User: The target is the IprA winged helix-turn-helix domain-containing protein from Enterobacterales.

Target sequence: MNKIAITANLYKHKPIKPLDIINKLINCFSKHSQPLLGRYGDDRIPFIDDDGKSIVTLITSGQVDIWRNHDNLLVATVIAPGILGLQGSDFRYHTHTIRRQGLSDILYLTHEAAMKIINENNLASDVMTYQAYIGDHQSYRDIVMVNSSTYSIVCMMLTELAQHPNHAEMSVEKYILTRTRLARSGVMKILSDLRYGGFIEMEKGKLIKLGIPFPKNY

Starting minibinder: SDFENYTPGEINYILEVAASIMEVIGYDNIEDLKEVLEQLRALPDEDQMFTIDLEEIDSFFFVSSKLVKLLIRILEIILAELERRRREQ

Predicted starting complex, target first:
């Protein structure tokens, strides 16, 4: 079979999310947690409570998006189950914003209370396993971004976007630039070339139809 | 069911992928279709992206591991129909 080849796109082994460990930690923390109350018109998830204490948040249903403040890059989406703030560092308080993405159930407790629970229940190894996964996922993302051409990344983003049920209402440019570090001019050149070649159909900046397969070189 | 965990957009995309694969290998080529299915079934069931290169036409697709499962099911349906037609000849 030389007509078709199927390969792992970027990296052979994506880190596996340790669901059992995350759920174990959530079960332990949730007994001492309270619902994170939303404020009118504000979907942001704080890094500190009203008293200025660092918090740990438990995402028990739904998802949250992590944005980098400097350039508004969407760096990650955390789909339940998930835990944020275990490291207790205030660095991300200054550099990132966390927002709810739709309906979500979120609990919180102080970082101090979380550390007490970790110590009292011998959870340090579980926390280290989860933090290793977070670090591995960040490394995997870095490998992907270094080893992919701009063209390949744009085609990947278009493929993802086309599978959204409301893609015809979503800006292609915004979708790609929000999620990547790619230069706008390079993205727009590729989109223009793909559109001119009939490989995508766009109207007023929205993706109408994806005309696959993609040419390998454009 | 086989399809209840997929959006219409995902289903439409994979139908196009399946159609393109069949066009490249030949719509009545049972042997090559079986080989493609063996390659797809051998892929790791882990959250990652795969590239399907259509070497003959210098083109490609991206398919997530979730959608590989859908692609396998659609190609299995095509294979079953092709085998039925062969038995009736």
């Amino acid at each position: 079979m030389n007509k078709i080849a199927i390969t792992a796109n970027l990296y052979k082994h994506k880190p596996i999310k340790p669901l059992d460990i995350i759920n174990k930690l959530i079960n332990c923390f949730s007994k001492h947690s309270q619902p994170l109350l939303g404020r009118y018109g504000d979907d942001r998830i704080p890094f500190i409570d009203d008293d200025g204490k660092s918090i740990v948040t438990l995402i028990t249903s739904g998802q949250v998006d992590i944005w980098r403040n400097h350039d508004n890059l969407l760096v990650a989406t955390v789909i339940a189950p998930g835990i944020l703030g275990l490291q207790g560092s205030d660095f991300r308080y200054h550099t990132h914003t966390i927002r709810r993405q739709g309906l979500s159930d979120i609990l919180y407790l102080t970082h101090e209370a979380a550390m007490k629970i970790i110590n009292e229940n011998n959870l340090a190894s579980d926390v280290m396993t989860y933090q290793a996964y977070i670090g591995d996922h960040q490394s995997y993302r870095d490998i992907v971004m270094v080893n992919s051409s701009t063209y390949s990344i744009v085609c990947m983003m278009l493929t993802e976007l086309a599978q959204h049920p409301n893609h015809a209402e979503m800006s292609v440019e915004k979708y790609i630039l929000t999620r990547t570090r790619l230069a706008r001019s390079g993205v727009m050149k590729i989109l223009s070339d793909l559109r001119y070649g009939g490989f995508i159909e766009m109207e007023k900046g929205k993706l109408i139809k994806l005309g696959i397969p993609f040419p390998k070189n454009y | 069911s086989d399809f209840e965990n997929y959006t219409p957009g995902e289903i439409n995309y994979i139908l196009e992928v399946a159609a393109s694969i069949m066009e490249v290998i030949g719509y009545d080529n049972i042997e090559d279709l079986k080989e493609v299915l063996e390659q797809l079934r051998a892929l790791p069931d882990e959250d990652q992206m795969f590239t399907i290169d259509l070497e003959e036409i210098d083109s490609f697709f991206f398919v997530s591991s979730k959608l590989v499962k859908l692609l396998i099911r659609i190609l299995e349906i095509i294979l079953a129909e092709l085998e039925r037609r062969r038995r009736e000849q």

Reply: Every structure and ranking here is a computed prediction, with no measured affinity behind it.

User: What happens with the binder replacements E16D, F50S, D58A and F60I?

Reply: This variant ranks lower than the starting design, which remains the running best. No reliable pose emerges. Originally, binder E16 touches target I212, F50 covers T7 and A8, D58 makes a backbone hydrogen bond with K216, and F60 nestles among Y151, C155 and F214 to K216. Losing two aromatic rings plausibly matters, but the replacements cannot be judged separately.

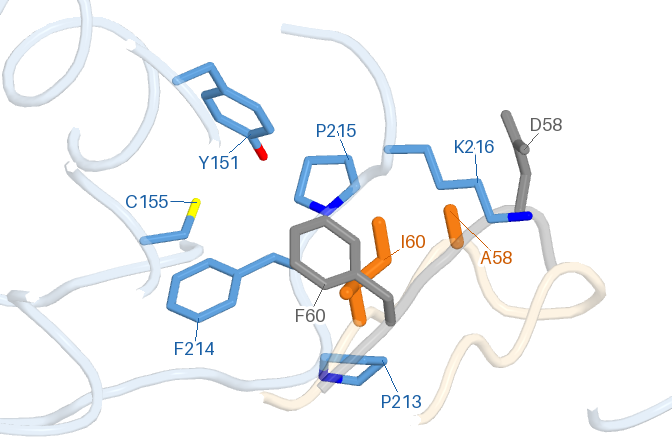
F60I and D58A overlaid on the earlier pose near target Y151, C155 and P213 to K216, with old side chains gray, new ones orange and target residues blue. These views use one predicted model apiece and draw its polar contacts as dashes; the text goes by what most predictions agree on, which may be fewer bonds.

User: What about V24R with E55L?

Reply: The pair ranks lower and is dropped. In the starting binder, V24 on helix 1 rests against target K3 and I4, while loop residue E55 pairs with the backbone of K3 and forms a salt bridge with K216. Adding positive charge and removing negative charge near lysines may be costly here, though the placement is too uncertain to tell.

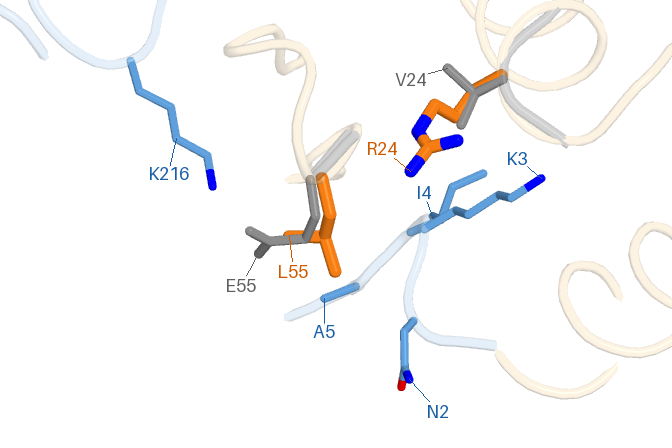
E55L and V24R overlaid on the earlier pose beside target N2 to A5 and K216.

User: And F50W with S59G?

Reply: This ranks far higher and becomes the running best. On binder strand 1, W50 keeps phenylalanine's contacts with target T7 and A8 and also reaches I6. G59 only grazes target P213 to K216, where serine leaned on P213, and binder M49 and I57 gain contacts with target L10 and P213. The broader ring may cover the target strand better, and glycine may ease the loop's turn, but either could be responsible.

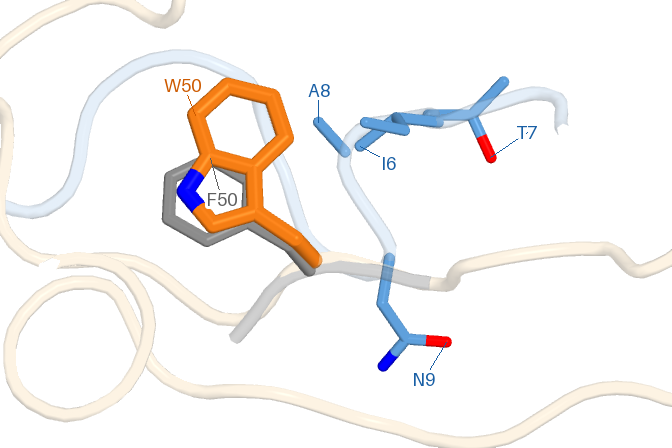
F50W beside target I6, T7, A8 and N9.

User: How do Y13W and M49S fare?

Reply: They rank lower, so neither is kept. On binder helix 1, W13 retains tyrosine's contacts with target T159, Q163 and I212 and adds L210. S49 keeps the backbone pairing with target N9 and adds a hydrogen bond to it, but loses methionine's contact with L10. Binder D47 also loses a salt bridge to target K14. Those losses may outweigh the gains.

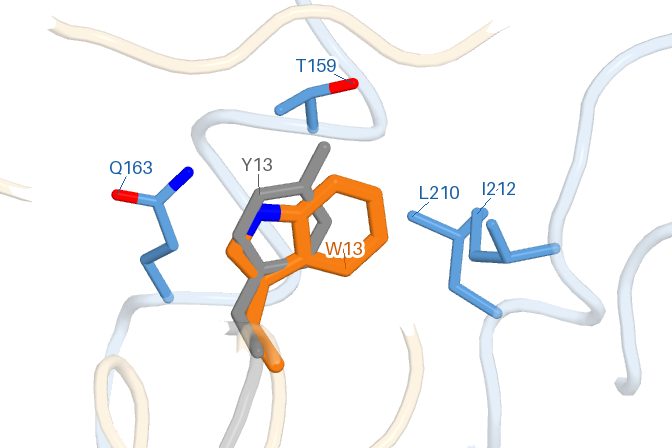
Y13W among target T159, Q163, L210 and I212.

User: What does W50V do alone?

Reply: It ranks far lower and is discarded, with no dependable pose. Valine suits a strand but has much less reach than tryptophan, which spans target I6, T7 and A8. This suggests that the broad side chain itself matters.

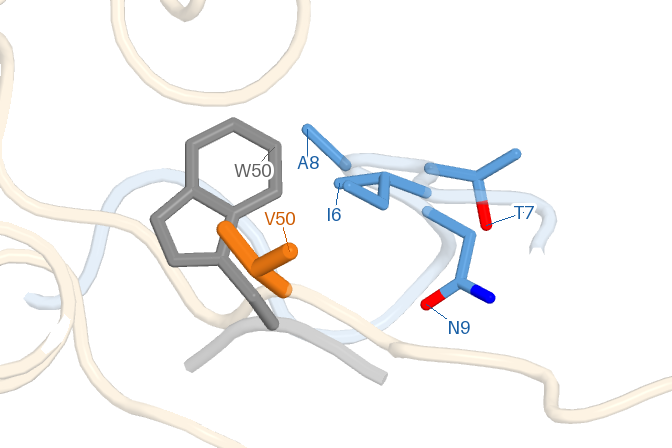
W50V next to target I6 to N9.

User: What about V24I and D32A?

Reply: The variant ranks below the running best, which stands. Binder I24 meets target K3 more fully than valine does, but A32 on helix 2 gives up aspartate's packing and salt bridge with that lysine. Binder M49 also leaves target L10. A little extra nonpolar contact may not repay the lost charge pair.

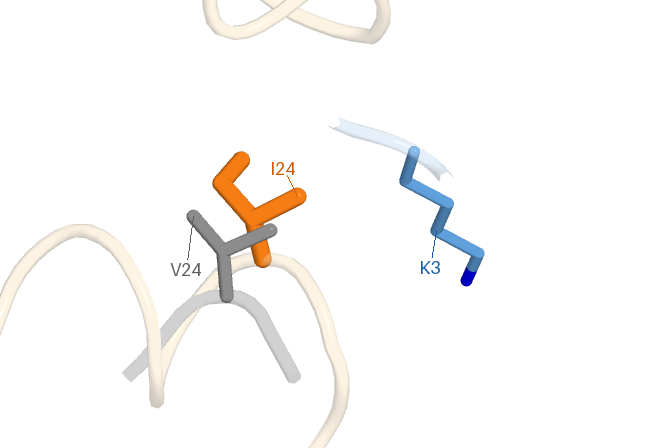
V24I beside target K3.

User: And W50S together with F62T?

Reply: These rank far lower and are set aside. The model cannot place the binder with confidence. Small polar side chains replace W50, which covers target I6 to A8, and F62 on strand 2, which touches target N9, C155 and M156. Lost hydrophobic cover is a likely cause, although shrinking position 50 could be enough by itself.

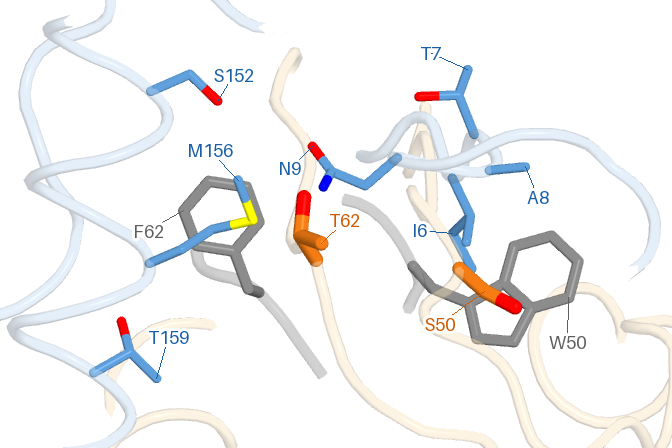
F62T and W50S overlaid on the earlier pose near target I6 to N9, S152, M156 and T159.

User: What comes of combining E16I, V24R, L40F and E55L?

Reply: The combination ranks higher, and all four pass into the running best. Binder I16 gives target I212 a nonpolar partner in place of glutamate. F40 on helix 2 touches target I4 as well as I6, while binder I52 leaves I6 and L54 leaves I4. R24 hydrogen-bonds to the backbone of target K3, which valine only brushed, despite their like charges. L55 lies against target K3 to A5 and makes a backbone hydrogen bond to K216, where E55 had become only a glancing contact.

Better hydrophobic coverage may explain the gain. V24R and E55L rank lower on the starting design, so their effect appears to depend on the surrounding residues.

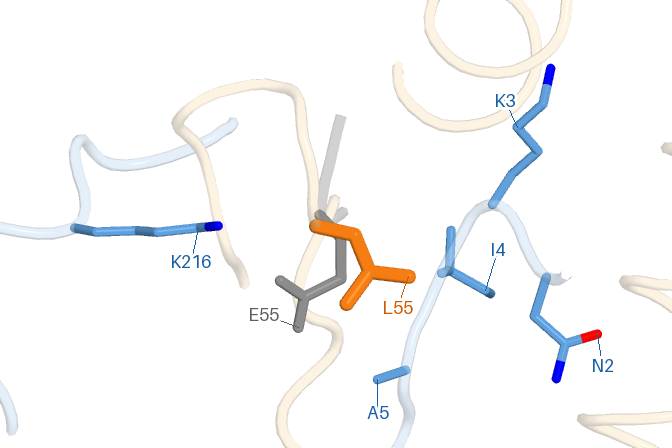
E55L beside target N2 to A5 and K216.

User: What does E35D change?

Reply: The ranking is about level, and the running best keeps E35. This helix 2 residue only skims target M1 and N2, and aspartate skims just M1. Binder Y13 loses target L210, and Q39 loses its hydrogen bond to the backbone of target I4, with little apparent cost. Keeping the charge at a peripheral position plausibly changes little.

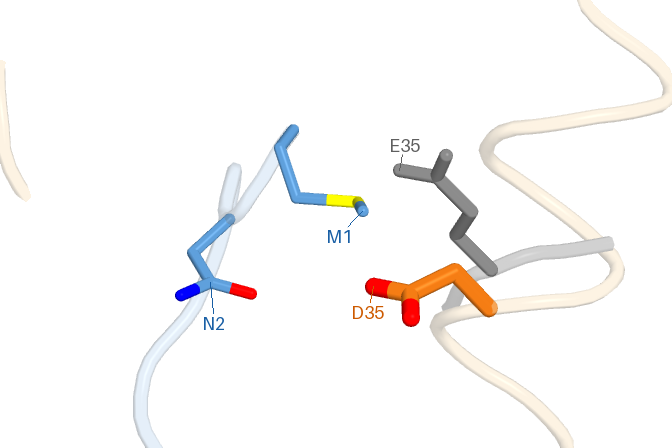
E35D near target M1 and N2.

User: How about V17L with Q39N?

Reply: That ranks far lower and goes no further. On helix 1, L17 loses valine's contact with target I212, as does its neighbor I16. The shorter N39 on helix 2 loses the hydrogen bond to target I4 and only grazes I6. Binder D32 and V36 also leave target K3 and I4. Despite new contacts from binder E10 and I21, both helices seem less well seated.

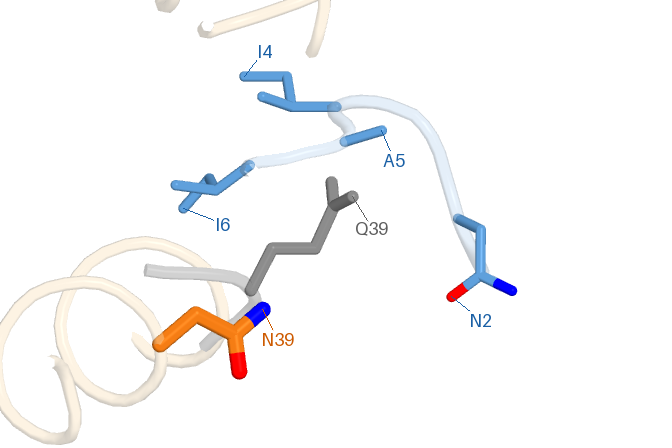
Q39N near target N2, I4, A5 and I6.

User: What happens with L67G?

Reply: It ranks higher and joins the running best. Leucine on binder helix 3 only brushes target Q163, glycine makes no lasting contact, and binder D58 stops resting against target K216. These contacts do not explain the gain, and glycine usually destabilizes helices.

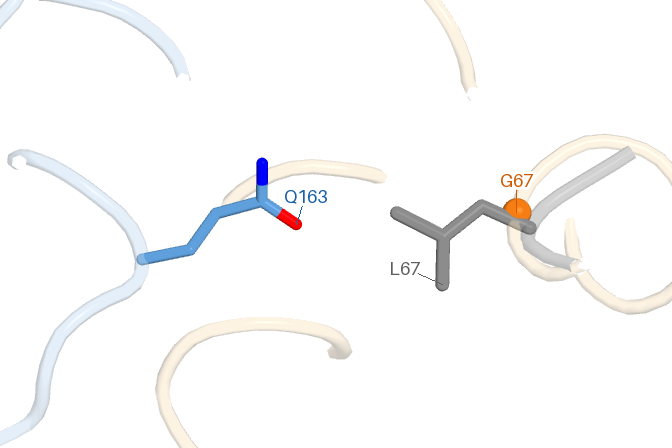
L67G near target Q163.

User: And F40L with F61V?

Reply: This variant ranks lower, so both phenylalanines stay. Binder L40 keeps target I6 but loses I4, while V61 on strand 2 still touches target I212 and P213. Binder I52 regains target I6, and V17 loses I212. The smaller side chains probably fill these hydrophobic patches less completely.

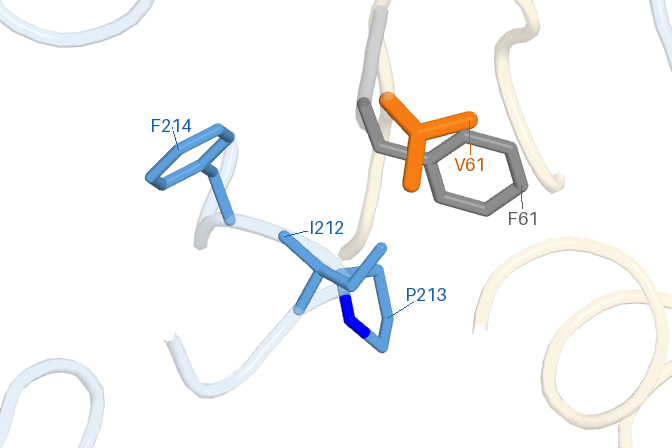
F61V beside target I212, P213 and F214.

User: What about E56A alone?

Reply: The variant ranks far lower and is left behind, without a trustworthy pose. In the binder loop, E56 scarcely meets target M1, so direct contacts do not account for this. It might support the loop's shape or supply useful negative charge near the target's lysines.

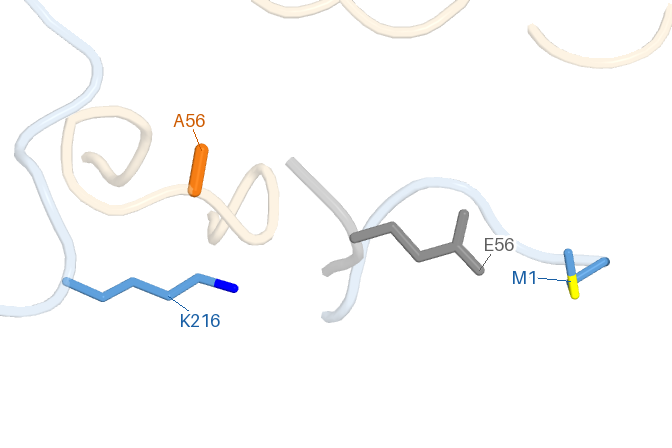
E56A overlaid on the earlier pose near target M1 and K216.

User: How does L54V do?

Reply: It also ranks far lower, leaving the running best unchanged. Binder L54 sits against target P213 from the loop after strand 1, and with valine no convincing pose is found. Valine is hydrophobic too, but it is shorter and branches closer to the backbone, so reach and shape probably matter.

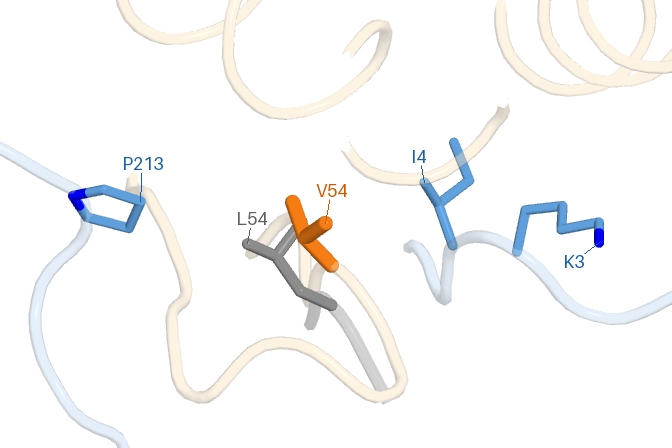
L54V near target K3, I4 and P213.

User: What about I25H and L54E?

Reply: Together they rank far lower, and neither is carried forward. H25 on helix 1 touches target K3 as isoleucine does, but E54 leaves target P213 and merely grazes K3. Binder V17 and D32 lose target I212 and K3, although I21 and L55 gain contacts. A charged side chain seems a poor match for proline's nonpolar ring, but the histidine may contribute too.

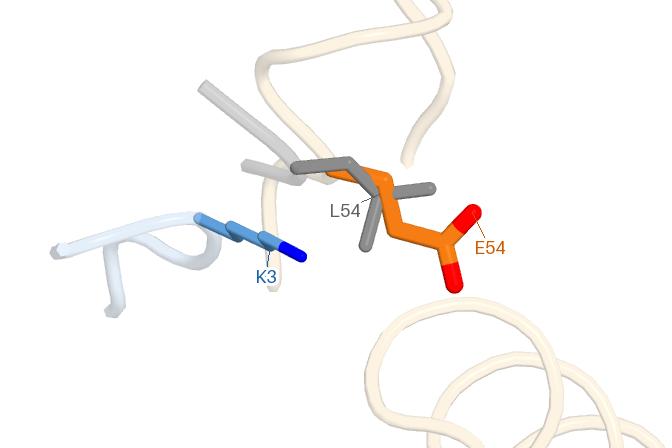
L54E near target K3, with the old binder overlaid on the new pose.

User: What do Q39N, D47N, D53N and I57L do together?

Reply: They rank far lower and are dropped, with the binder's placement unresolved. In the running best, Q39 hydrogen-bonds to target I4, and D53 on strand 1 pairs with the backbone of target A5 and forms a salt bridge with K216. Loop residues D47 and I57 make little or no contact. Asparagine at 53 cannot keep the salt bridge, a plausible cost that is not isolated here.

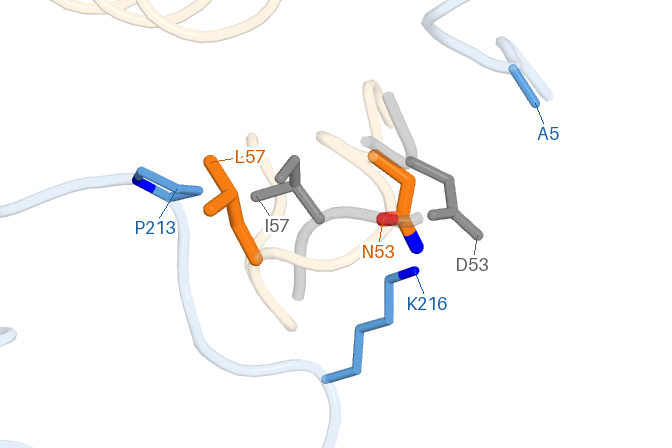
D53N and I57L overlaid on the earlier pose near target A5, P213 and K216.

User: And Q39N with G59Y?

Reply: Far lower is how this pair ranks, so it is not kept. There is no credible pose to inspect. Binder G59 passes lightly by target P213, F214 and K216, where tyrosine might crowd the loop. Shortening binder Q39 may also cost its bond to target I4.

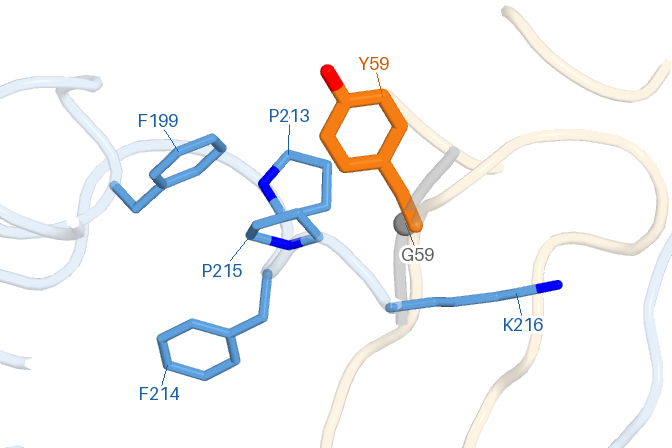
G59Y overlaid near target F199 and P213 to K216.

User: What about L43I with G59T?

Reply: The variant ranks far lower, again without a secure pose, and the running best holds. Binder loop residue L43 rests on target I6, and isoleucine's different branching could disturb that fit. Threonine could restrict the turn that G59 makes beside target P213. Either replacement may be at fault.

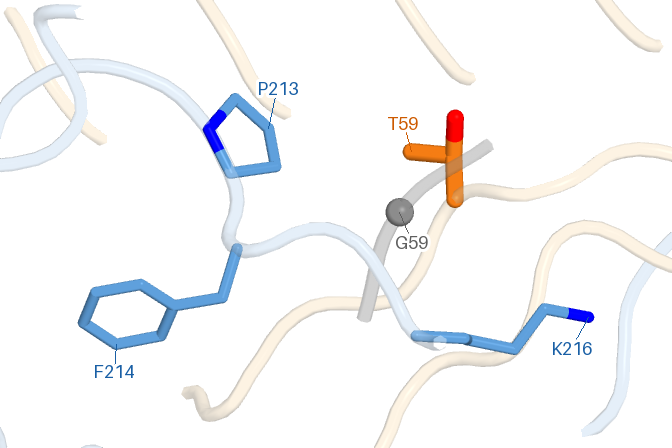
G59T overlaid beside target P213, F214 and K216.

User: Which design is best overall, and what does this target want?

Reply: The best carries E16I, V24R, L40F, F50W, E55L, S59G and L67G. It ranks far higher than the start, with a confidently predicted interface.

Its sequence is: SDFENYTPGEINYILIVAASIMERIGYDNIEDLKEVLEQFRALPDEDQMWTIDLLEIDGFFFVSSKGVKLLIRILEIILAELERRRREQ

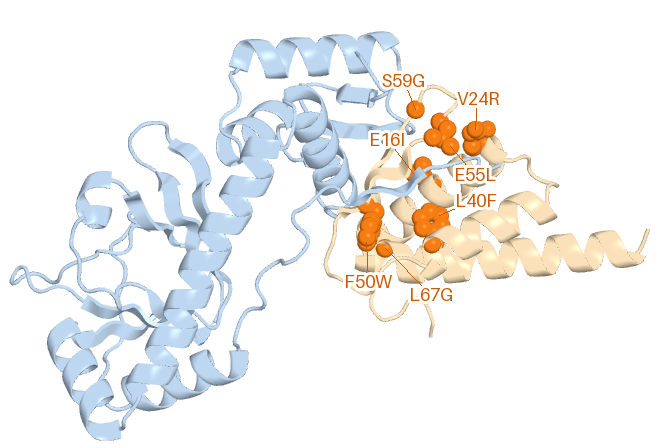
The whole final complex, with the target pale blue, the binder pale orange and side chains that differ from the start as orange spheres.

The predictions favor a binder that pairs its backbone with two target segments: binder M49, T51 and D53 with target N9, T7 and A5, and binder F60 with target F214. Hydrophobic side chains surround this pairing. The clearest preferences are a broad aromatic at binder 50, over target I6 to A8, and leucine at 54, against target P213. Single replacements also favor glutamate at 56 and glycine at 67, for reasons the contacts leave open.

With less direct evidence, the predictions favor binder F40 and L43 at target I4 and I6, L55 along target K3 to A5, and Y13, I16 and V17 around target I212. Binder F60 to F62 provide aromatic cover for target Y151, C155, M156 and I212 to P215. Acidic side chains at binder 32 and 53 suit target K3 and K216, and Q39 reaches the target backbone.

The changes to avoid are shrinking the aromatics, shortening or charging binder 54, and removing the acid at 56. Bulk at 59 and asparagine at 39 also look unfavorable, though both appear only alongside other replacements.